# Mutating a minibinder against an HTH gntR-type protein

The target was an HTH gntR-type domain-containing protein.

Target sequence: MNYPIDNLKHSYLGSGIYGLLREALITGRFQPNDRLRIRDLAEQLGTSVTPVRDAILQLAKEQALVLQTPRDIRVPMLTSRQYLEIRSIRLALEGLAAETAAALVTPQQLERLEACIRNNLAAIQDNNLAAALTHNHEFHYALTEIAAMPVLSGLLDGLWMRTGPLIARAYSSFNERMAIDHHWDVLAALKNGDGAAAREAICADILDGSQKMLEYVQLEHD

Starting binder sequence: SIAERLRADTPAALEELAKMSATDLFFEGMRGLMQFDEEDPDAEEETERAYQNLMRTVERIRRRRQ

Here is the predicted structure of the unmutated complex.
């Protein structure tokens, strides 16, 4: 039986570049409406244009990039409607992850979550936005890992690719409550094995940060 | 190819493309039209016309689905 599988070299190039762009979107390295140029990316990455194009097309199919024209590729500017739908889905899925994590979390995982919060706070105090955004995402993502829900992790990954640039734009205006305090509440709930409280705390985090994110969405006009 | 049909811009070529789903046509059309060399002004003009044909055909398919 012959299996129709891709060439290892081709698969490596495509997933490698896709992974780099995906991580950059998730952690807010790109700003909303940033233009990506295939030739410039290929030069920076030391590769031909074909695997860069293929990675960009895959991200566009996932709505993480916008193909305005064949020559104009943009990081999306979410509308209020798009953001609010994504927020509703994040509340449901991250709430489920937090609730499930409360029953499964280990002392070692609690130590790693606490370190993540402290590193996030330190990054904010140092005005290191890139590190702060990375630690913020790591905290939210860790809940799905503790919950042992890789299917849910994959779904959230797509949502974080689409919102990462907006989060980055809004994050510098967060006060400590919005950025940090709700994460402490999640950790406390997990230490107590209290799934309902963990769900409530992560949802409060998302809703509180949402106030600033709504200032930066693209207005919908009739 | 899809890009060749968009560049040919004949009623028969465009009608064949209109049989695809709007989403498939958009992404396969865009894949074929994304340029790697911008030094040829005739190629740029042809790509712009093909892009306009792509979007017109995609929109026609979407309207039929309403």
């Amino acid at each position: 039986m012959n299996y129709p599988i891709d060439n290892l070299k081709h698969s490596y190039l495509g997933s490698g570049i896709y992974g780099l762009l995906r991580e950059a979107l998730i952690t807010g390295r790109f700003q909303p409406n940033d233009r990506l140029r295939i030739r410039d990316l290929a030069e920076q990455l030391g590769t031909s244009v074909t695997p860069v194009r293929d990675a960009i097309l895959q991200l566009a199919k996932e709505q993480a990039l916008v193909l305005q024209t064949p020559r104009d590729i943009r990081v999306p500017m979410l509308t209020s409607r798009q953001y609010l739908e994504i927020r509703s889905i994040r509340l449901a899925l991250e709430g489920l992850a937090a609730e499930t994590a409360a029953a499964l979390v280990t002392p070692q995982q609690l130590e790693r979550l606490e370190a993540c919060i402290r590193n996030n706070l330190a990054a904010i105090q140092d005005n290191n936005l890139a590190a702060a955004l990375t630690h913020n995402h790591e905290f939210h993502y860790a809940l799905t890992e503790i919950a042992a829900m890789p299917v849910l992790s994959g779904l959230l990954d797509g949502l974080w690719m689409r919102t990462g640039p907006l989060i980055a734009r809004a994050y510098s205006s967060f006060n400590e409550r919005m950025a940090i305090d709700h994460h402490w509440d999640v950790l406390a709930a997990l230490k107590n094995g209290d799934g309902a409280a963990a769900r409530e705390a992560i949802c409060a985090d998302i809703l509180d940060g949402s106030q600033k994110m709504l200032e930066y969405v693209q207005l919908e006009h009739d | 190819s899809i890009a060749e049909r968009l560049r040919a811009d004949t009623p028969a070529a465009l009608e064949e493309l209109a049989k695809m789903s709007a989403t498939d046509l958009f992404f396969e059309g865009m894949r074929g039209l994304m340029q790697f060399d911008e030094e040829d002004p005739d190629a740029e003009e042809e790509t712009e016309r093909a892009y306009q044909n792509l979007m017109r055909t995609v929109e026609r398919i979407r309207r039929r689905r309403q």

Every structure and binding outcome described here came from computation, not from experiment.

## 1. Phe36Asp and Glu38Gln

In the binder's third helix, Phe36 lay against target Ile38, Val49 and Arg53 and made a backbone hydrogen bond to Arg39. Binder Glu38 only grazed target Arg39 and Arg71. Here Phe36Asp with Glu38Gln kept predicted binding about steady, so the starting design remained the incumbent.

Asp36 touched target Arg39 and Val49, while Gln38 stayed peripheral. The aromatic ring at position 36 seemed dispensable in this setting.

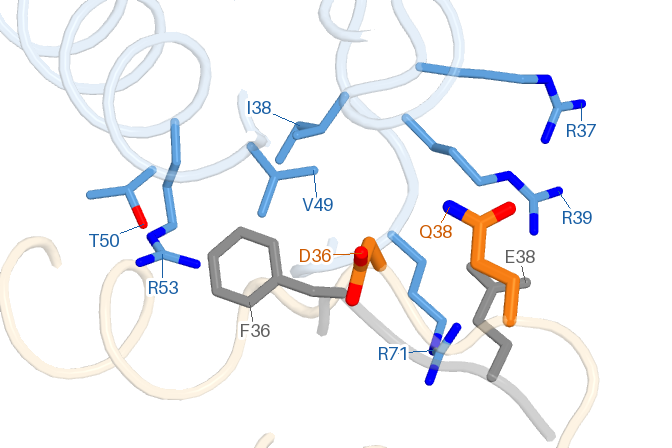
Phe36Asp and Glu38Gln, with old side chains in gray, new ones in orange and target residues, including Ile38, Arg39, Val49, Arg53 and Arg71, in blue. These views use one predicted model apiece and draw its polar contacts as dashes; the discussion ignores those that don't recur across predictions.

## 2. Phe26Pro

Binder Phe26, also in helix 3, rested on target Leu67. Taken on its own, Phe26Pro appeared to strongly disfavor binding in the prediction.

The binder could no longer be placed reliably on the target. Proline lacks the amide hydrogen that helical hydrogen bonding requires, so it may have distorted the main binding helix.

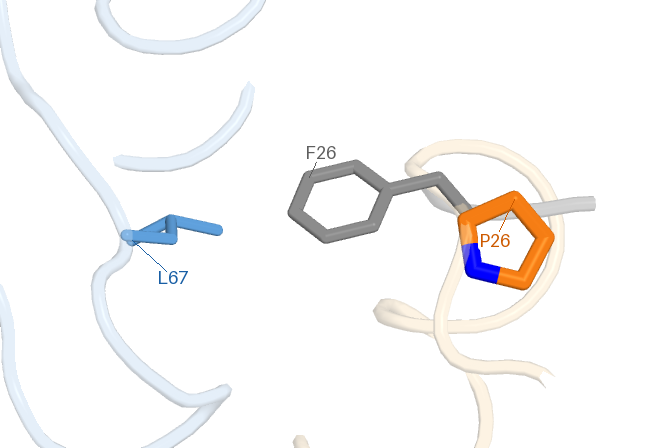
Phe26Pro with target Leu67.

## 3. Asp37Ala

Binder Asp37, late in helix 3, made only glancing contact with target Arg39. For Asp37Ala, the computed binding verdict was highly favorable, and this design became the incumbent.

Ala37 settled against target Arg71. Its neighbor Glu38 gained contacts with target Ile38 and Arg53 and a backbone hydrogen bond to Arg39. Alanine suits a helix better than aspartate and is cheaper to bury, which may have helped the whole segment seat itself.

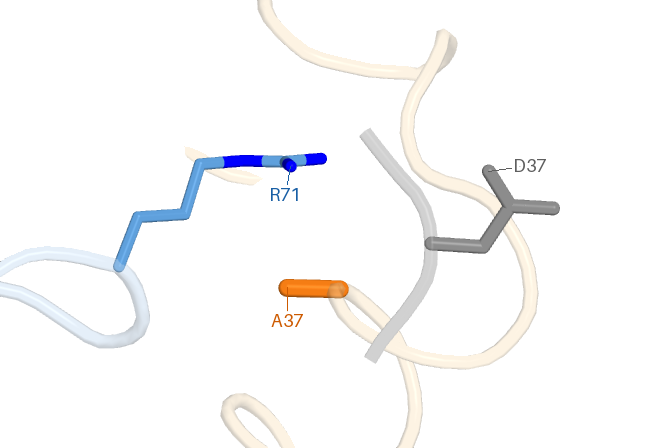
Asp37Ala with target Arg71, the old binder laid onto the new pose.

## 4. Arg31Phe and Tyr51Ser

Binder Arg31, in helix 3, formed a salt bridge with target Asp54 and touched Leu57, but sat near the like charge of Arg53. Binder Tyr51, in helix 4, contacted target Thr69 and Pro70 and hydrogen-bonded to the Gln68 backbone. According to the structural model, Arg31Phe with Tyr51Ser decreased binding to the target.

Phe31 met target Arg53 and Leu57 but offered Asp54 no polar partner, and Ser51 reached only Pro70. Binder Glu38 and Thr47 also lost hydrogen bonds to the target. Either mutation could have been responsible.

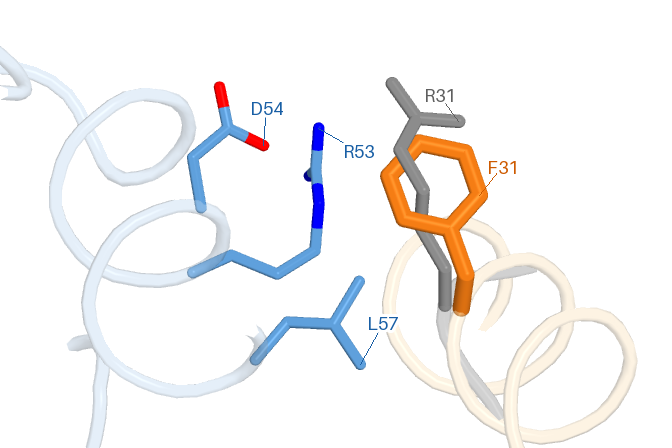
Arg31Phe with target Arg53, Asp54 and Leu57.

## 5. Leu33Phe and Glu38Asp

Binder Leu33, in helix 3, leaned on target Pro70. Binder Glu38 touched target Ile38, formed a salt bridge with Arg53 and made a backbone hydrogen bond to Arg39. Here Leu33Phe with Glu38Asp sharply lowered predicted binding.

No dependable bound arrangement emerged. Phenylalanine might have crowded Pro70, or the shorter aspartate might have fallen short of Arg53, but the two effects could not be separated.

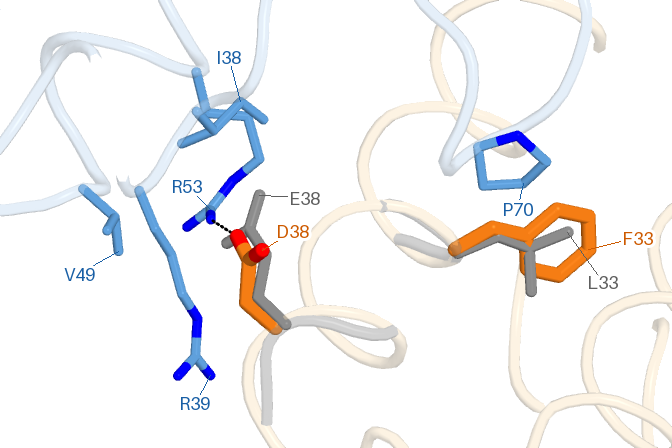
Leu33Phe and Glu38Asp with target Ile38, Arg39, Val49, Arg53 and Pro70.

## 6. Arg31Glu and Met34Trp

Binder Arg31 paired with target Asp54, and one helical turn along, Met34 lay among target Arg53, Leu57 and Pro70. Taken together, Arg31Glu and Met34Trp appeared to weigh heavily against modelled binding.

The complex was too uncertain for its contacts to be read. Glutamate could have been repelled by Asp54, and tryptophan could have been too large for the space methionine filled.

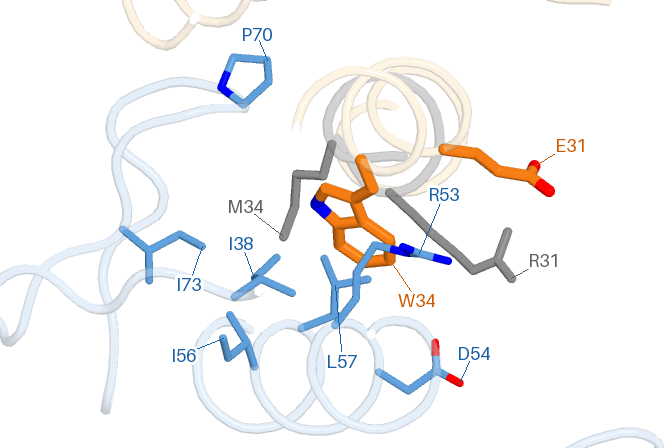
Arg31Glu and Met34Trp laid onto the earlier design's pose, with target residues including Arg53, Asp54, Leu57 and Pro70.

## 7. Met34Tyr

This design changed only binder Met34, the residue touching target Arg53, Leu57 and Pro70. For Met34Tyr, the predicted binding verdict was very unfavorable.

Again the binder found no trustworthy placement. Methionine can bend to fit an irregular space, so a bulky, rigid ring was probably a poor substitute, a reading consistent with the tryptophan design.

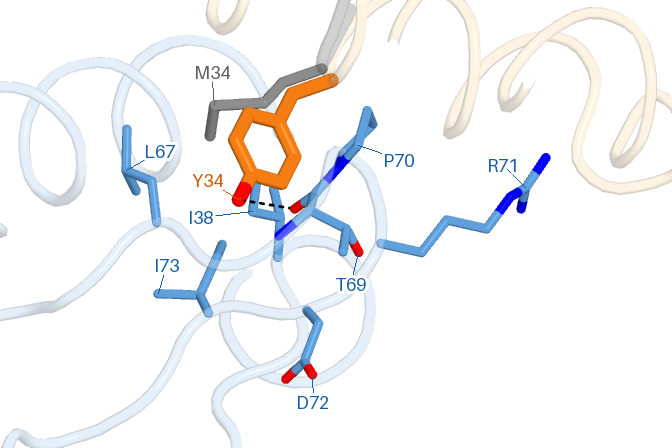
Met34Tyr with target residues including Ile38, Leu67, Pro70 and Ile73.

## 8. Pro41Gly and Tyr51His

Pro41, in a binder loop, made a backbone hydrogen bond to target Arg71, while binder Tyr51 engaged target Gln68, Thr69 and Pro70. According to the structural model, Pro41Gly with Tyr51His left binding essentially unaffected, and neither was kept.

Gly41 only brushed Arg71, and binder Thr47 lost its hydrogen bond to that residue. His51 gave up the Gln68 bond but still covered Thr69 and Pro70, suggesting that a smaller ring could serve there.

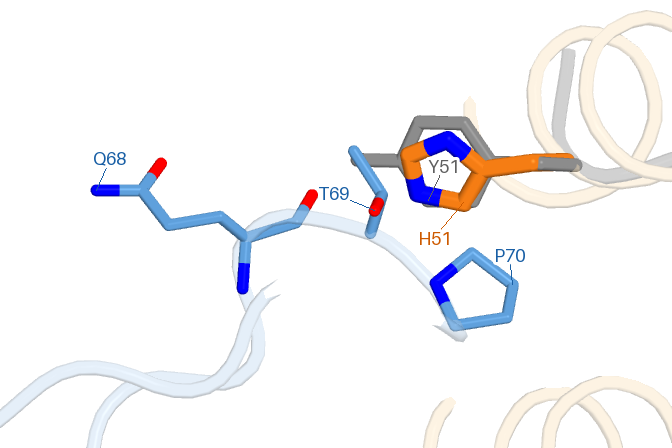
Tyr51His with target Gln68, Thr69 and Pro70.

## 9. Phe26Met

Binder Phe26 had target Leu67 as its partner. Here Phe26Met lowered computed binding.

Met26 made no consistent contact with the target, and adjacent binder Phe27 lost touch with Leu67 too. Methionine is comfortable in helices, so the likelier cause was loss of the ring, which may have helped position its neighbor.

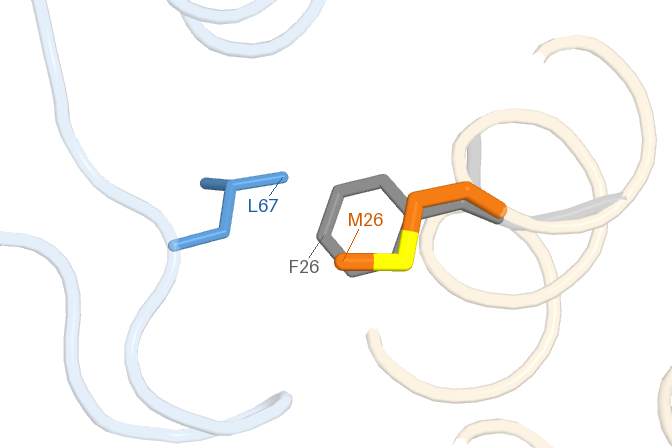
Phe26Met with target Leu67.

## 10. Phe27Leu

Binder Phe27, in helix 3, spanned target Ala60, Lys61 and Leu67. Taken on its own, Phe27Leu appeared to greatly weaken predicted binding.

Leu27 retained only the Lys61 contact. Being hydrophobic was apparently not enough: bridging the target's helix and strand seemed to require the reach and broad face of phenylalanine.

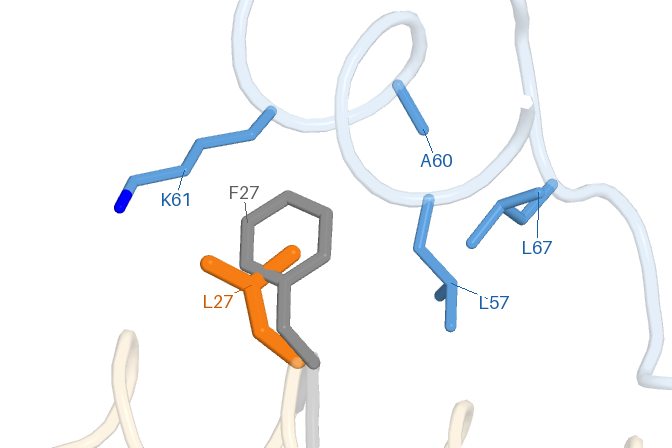
Phe27Leu with target Leu57, Ala60, Lys61 and Leu67.

## 11. Arg31Tyr and Tyr51His

Binder Arg31 still touched target Leu57 and paired with Asp54 beside the positive Arg53, while binder Tyr51 lay along target Gln68, Thr69 and Pro70. For Arg31Tyr with Tyr51His, the modelled binding verdict was favorable, and both joined Asp37Ala in the incumbent.

Tyr31 lay against Arg53, Asp54 and Leu57 and hydrogen-bonded to both charged residues. His51 preserved the old tyrosine's contacts, this time including the Gln68 backbone bond. Target Leu57 gained contact with binder Phe27 and lost it with Met34. A neutral ring with a hydroxyl at position 31 plausibly relieved charge repulsion while still satisfying Asp54, although no design isolated that mutation.

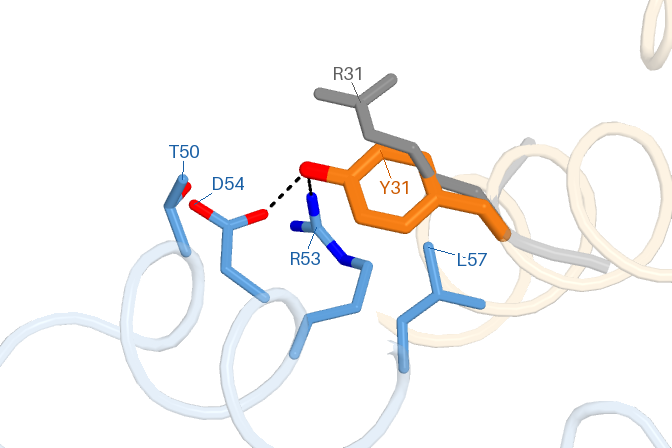
Arg31Tyr with target Thr50, Arg53, Asp54 and Leu57.

## 12. Asp40Asn

Binder Asp40, in the loop after helix 3, made a backbone hydrogen bond to target Arg71. According to the structural model, Asp40Asn left binding about the same, and the incumbent stood.

Asn40 made the same bond. An interaction through the backbone probably depended little on the side chain's charge.

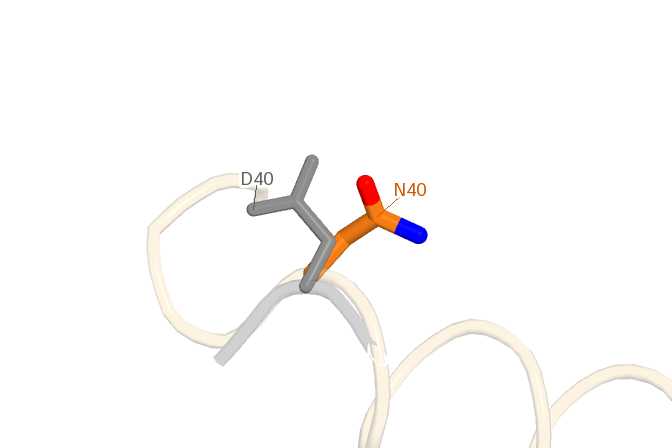
Asp40Asn, with no target residue close enough to be drawn.

## 13. Glu38Ser

In the incumbent, binder Glu38 touched target Ile38 and Val49, with a salt bridge to Arg53 and a backbone hydrogen bond to Arg39. Here Glu38Ser reduced predicted binding.

Ser38 kept only the backbone bond, and binder Phe27 lost contact with target Leu67. Glutamate's length and charge seemed to matter once it was engaged, unlike in design 1, where it had been peripheral.

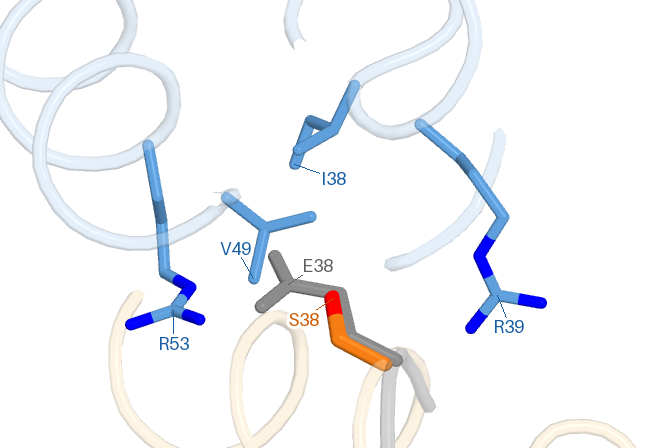
Glu38Ser with target Ile38, Arg39, Val49 and Arg53.

## 14. Tyr31Val and His51Asn

Binder Tyr31 engaged target Arg53, Asp54 and Leu57, and binder His51 engaged target Gln68, Thr69 and Pro70. Taken as a pair, Tyr31Val and His51Asn appeared to strongly disfavor computed binding.

Val31 reached only Leu57. Asn51 stayed on Thr69 and Pro70 without bonding to Gln68, and binder Met34 lost contact with target Leu67. The loss of ring surface and hydrogen bonds likely explained the drop, though each mutation's share was unclear.

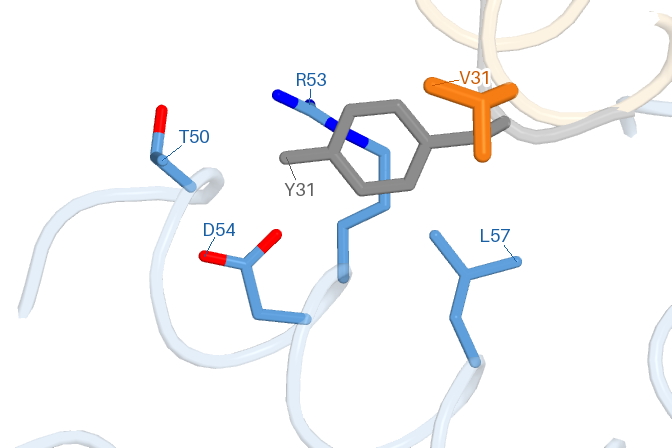
Tyr31Val with target Thr50, Arg53, Asp54 and Leu57.

## 15. Asp9Gly and Asp40Asn

Binder Asp9 sat in a loop with no lasting target contact, while binder Asp40 made its backbone bond to target Arg71. For Asp9Gly with Asp40Asn, the predicted binding verdict was favorable, and this design became the incumbent.

Gly9 likewise made no regular contact, Asn40 kept the Arg71 bond, and binder His51 lost its bond to target Gln68. Since Asp40Asn alone had been neutral, the gain presumably involved Asp9Gly, alone or in combination. The contacts did not explain it.

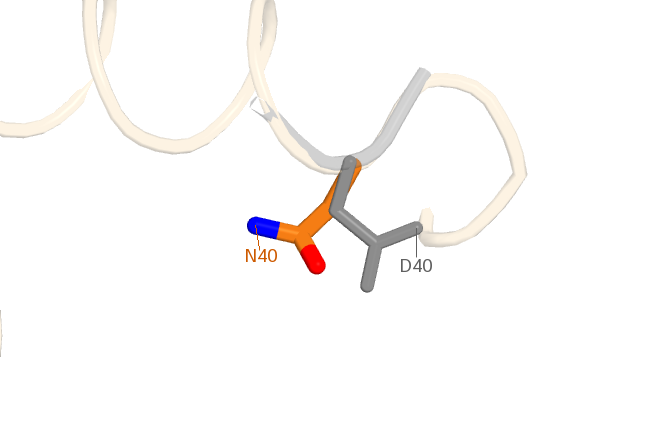
Asp40Asn, with no target residue near enough to appear.

## 16. Phe27Arg and Tyr31Ile

Binder Phe27 covered target Leu57, Ala60, Lys61 and Leu67, while binder Tyr31 touched Leu57 and hydrogen-bonded to target Arg53 and Asp54. According to the structural model, Phe27Arg with Tyr31Ile greatly decreased binding to the target.

Arg27 merely skimmed target Lys61 and Gln63. Ile31 touched Leu57 and Lys61 without hydrogen bonds, and binder Met34 regained Leu57. A positive charge probably suited this largely hydrophobic, lysine-edged patch poorly, but losing the tyrosine could have mattered as well.

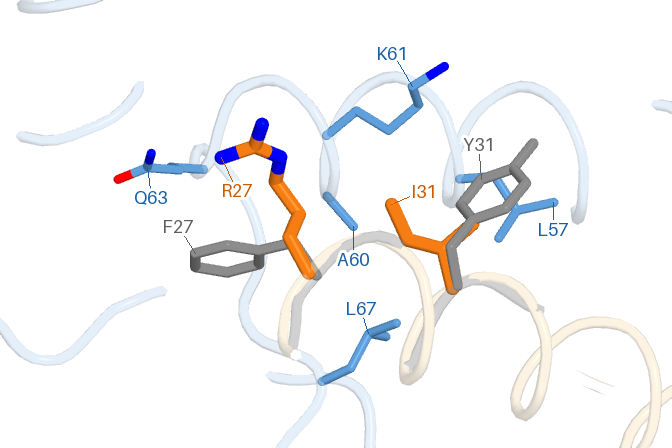
Phe27Arg and Tyr31Ile with target Leu57, Ala60, Lys61, Gln63 and Leu67, the old binder laid onto the new pose.

## 17. Asn40Ser

Binder Asn40 held target Arg71 through a backbone hydrogen bond. Here Asn40Ser kept predicted binding roughly steady, and the incumbent retained asparagine.

Ser40 made the same bond as aspartate and asparagine had, again suggesting that the backbone did the work at this position.

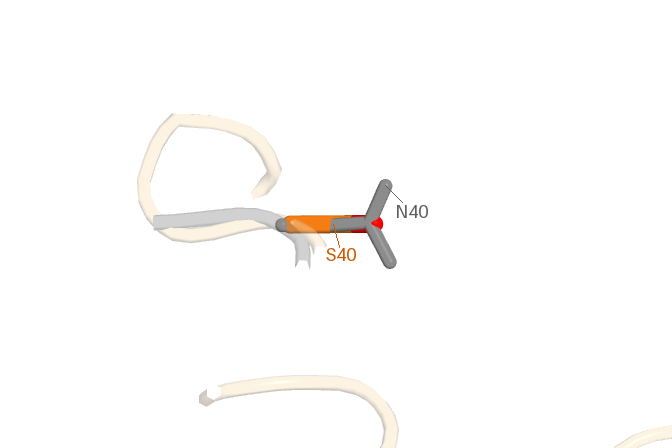
Asn40Ser, with no target residue within drawing distance.

## The best design and what the predictions favored

Design 15 was the best overall, with far better predicted binding than the start and a confidently modelled interface. It carried Asp9Gly, Arg31Tyr, Asp37Ala, Asp40Asn and Tyr51His.

Final binder sequence: SIAERLRAGTPAALEELAKMSATDLFFEGMYGLMQFAEENPDAEEETERAHQNLMRTVERIRRRRQ

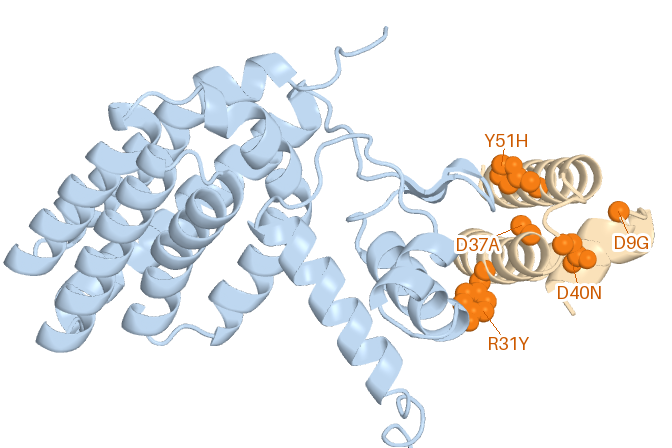
The whole final complex, with the target in pale blue, the binder in pale orange and side chains that differ from the start as orange spheres.

Binder helix 3 carried most of the interface. The predictions favored phenylalanine at position 27, spread across target Leu57, Ala60, Lys61 and Leu67, with another phenylalanine beside it at 26. They favored flexible methionine at 34 and small alanine at 37, followed by a glutamate at 38 that could reach target Arg53. The best designs had tyrosine at 31, hydrogen-bonding to both target Arg53 and Asp54, although this position was only ever changed alongside another.

Binder Met30, Leu33, Thr47 and His51 gathered around target Pro70, and either histidine or tyrosine appeared acceptable at 51. The binder loop held target Arg71 through backbone bonds at 40 and 41, with several small polar side chains tolerated at 40.

The predictions argued against proline or methionine at binder position 26, leucine at 27, bulky rings at 34, aspartate at 37 and serine at 38. Less certainly, because the mutations came in pairs, they also disfavored arginine at 27, phenylalanine at 33, aspartate at 38, small ringless residues at 51, and acidic or purely hydrophobic side chains at 31.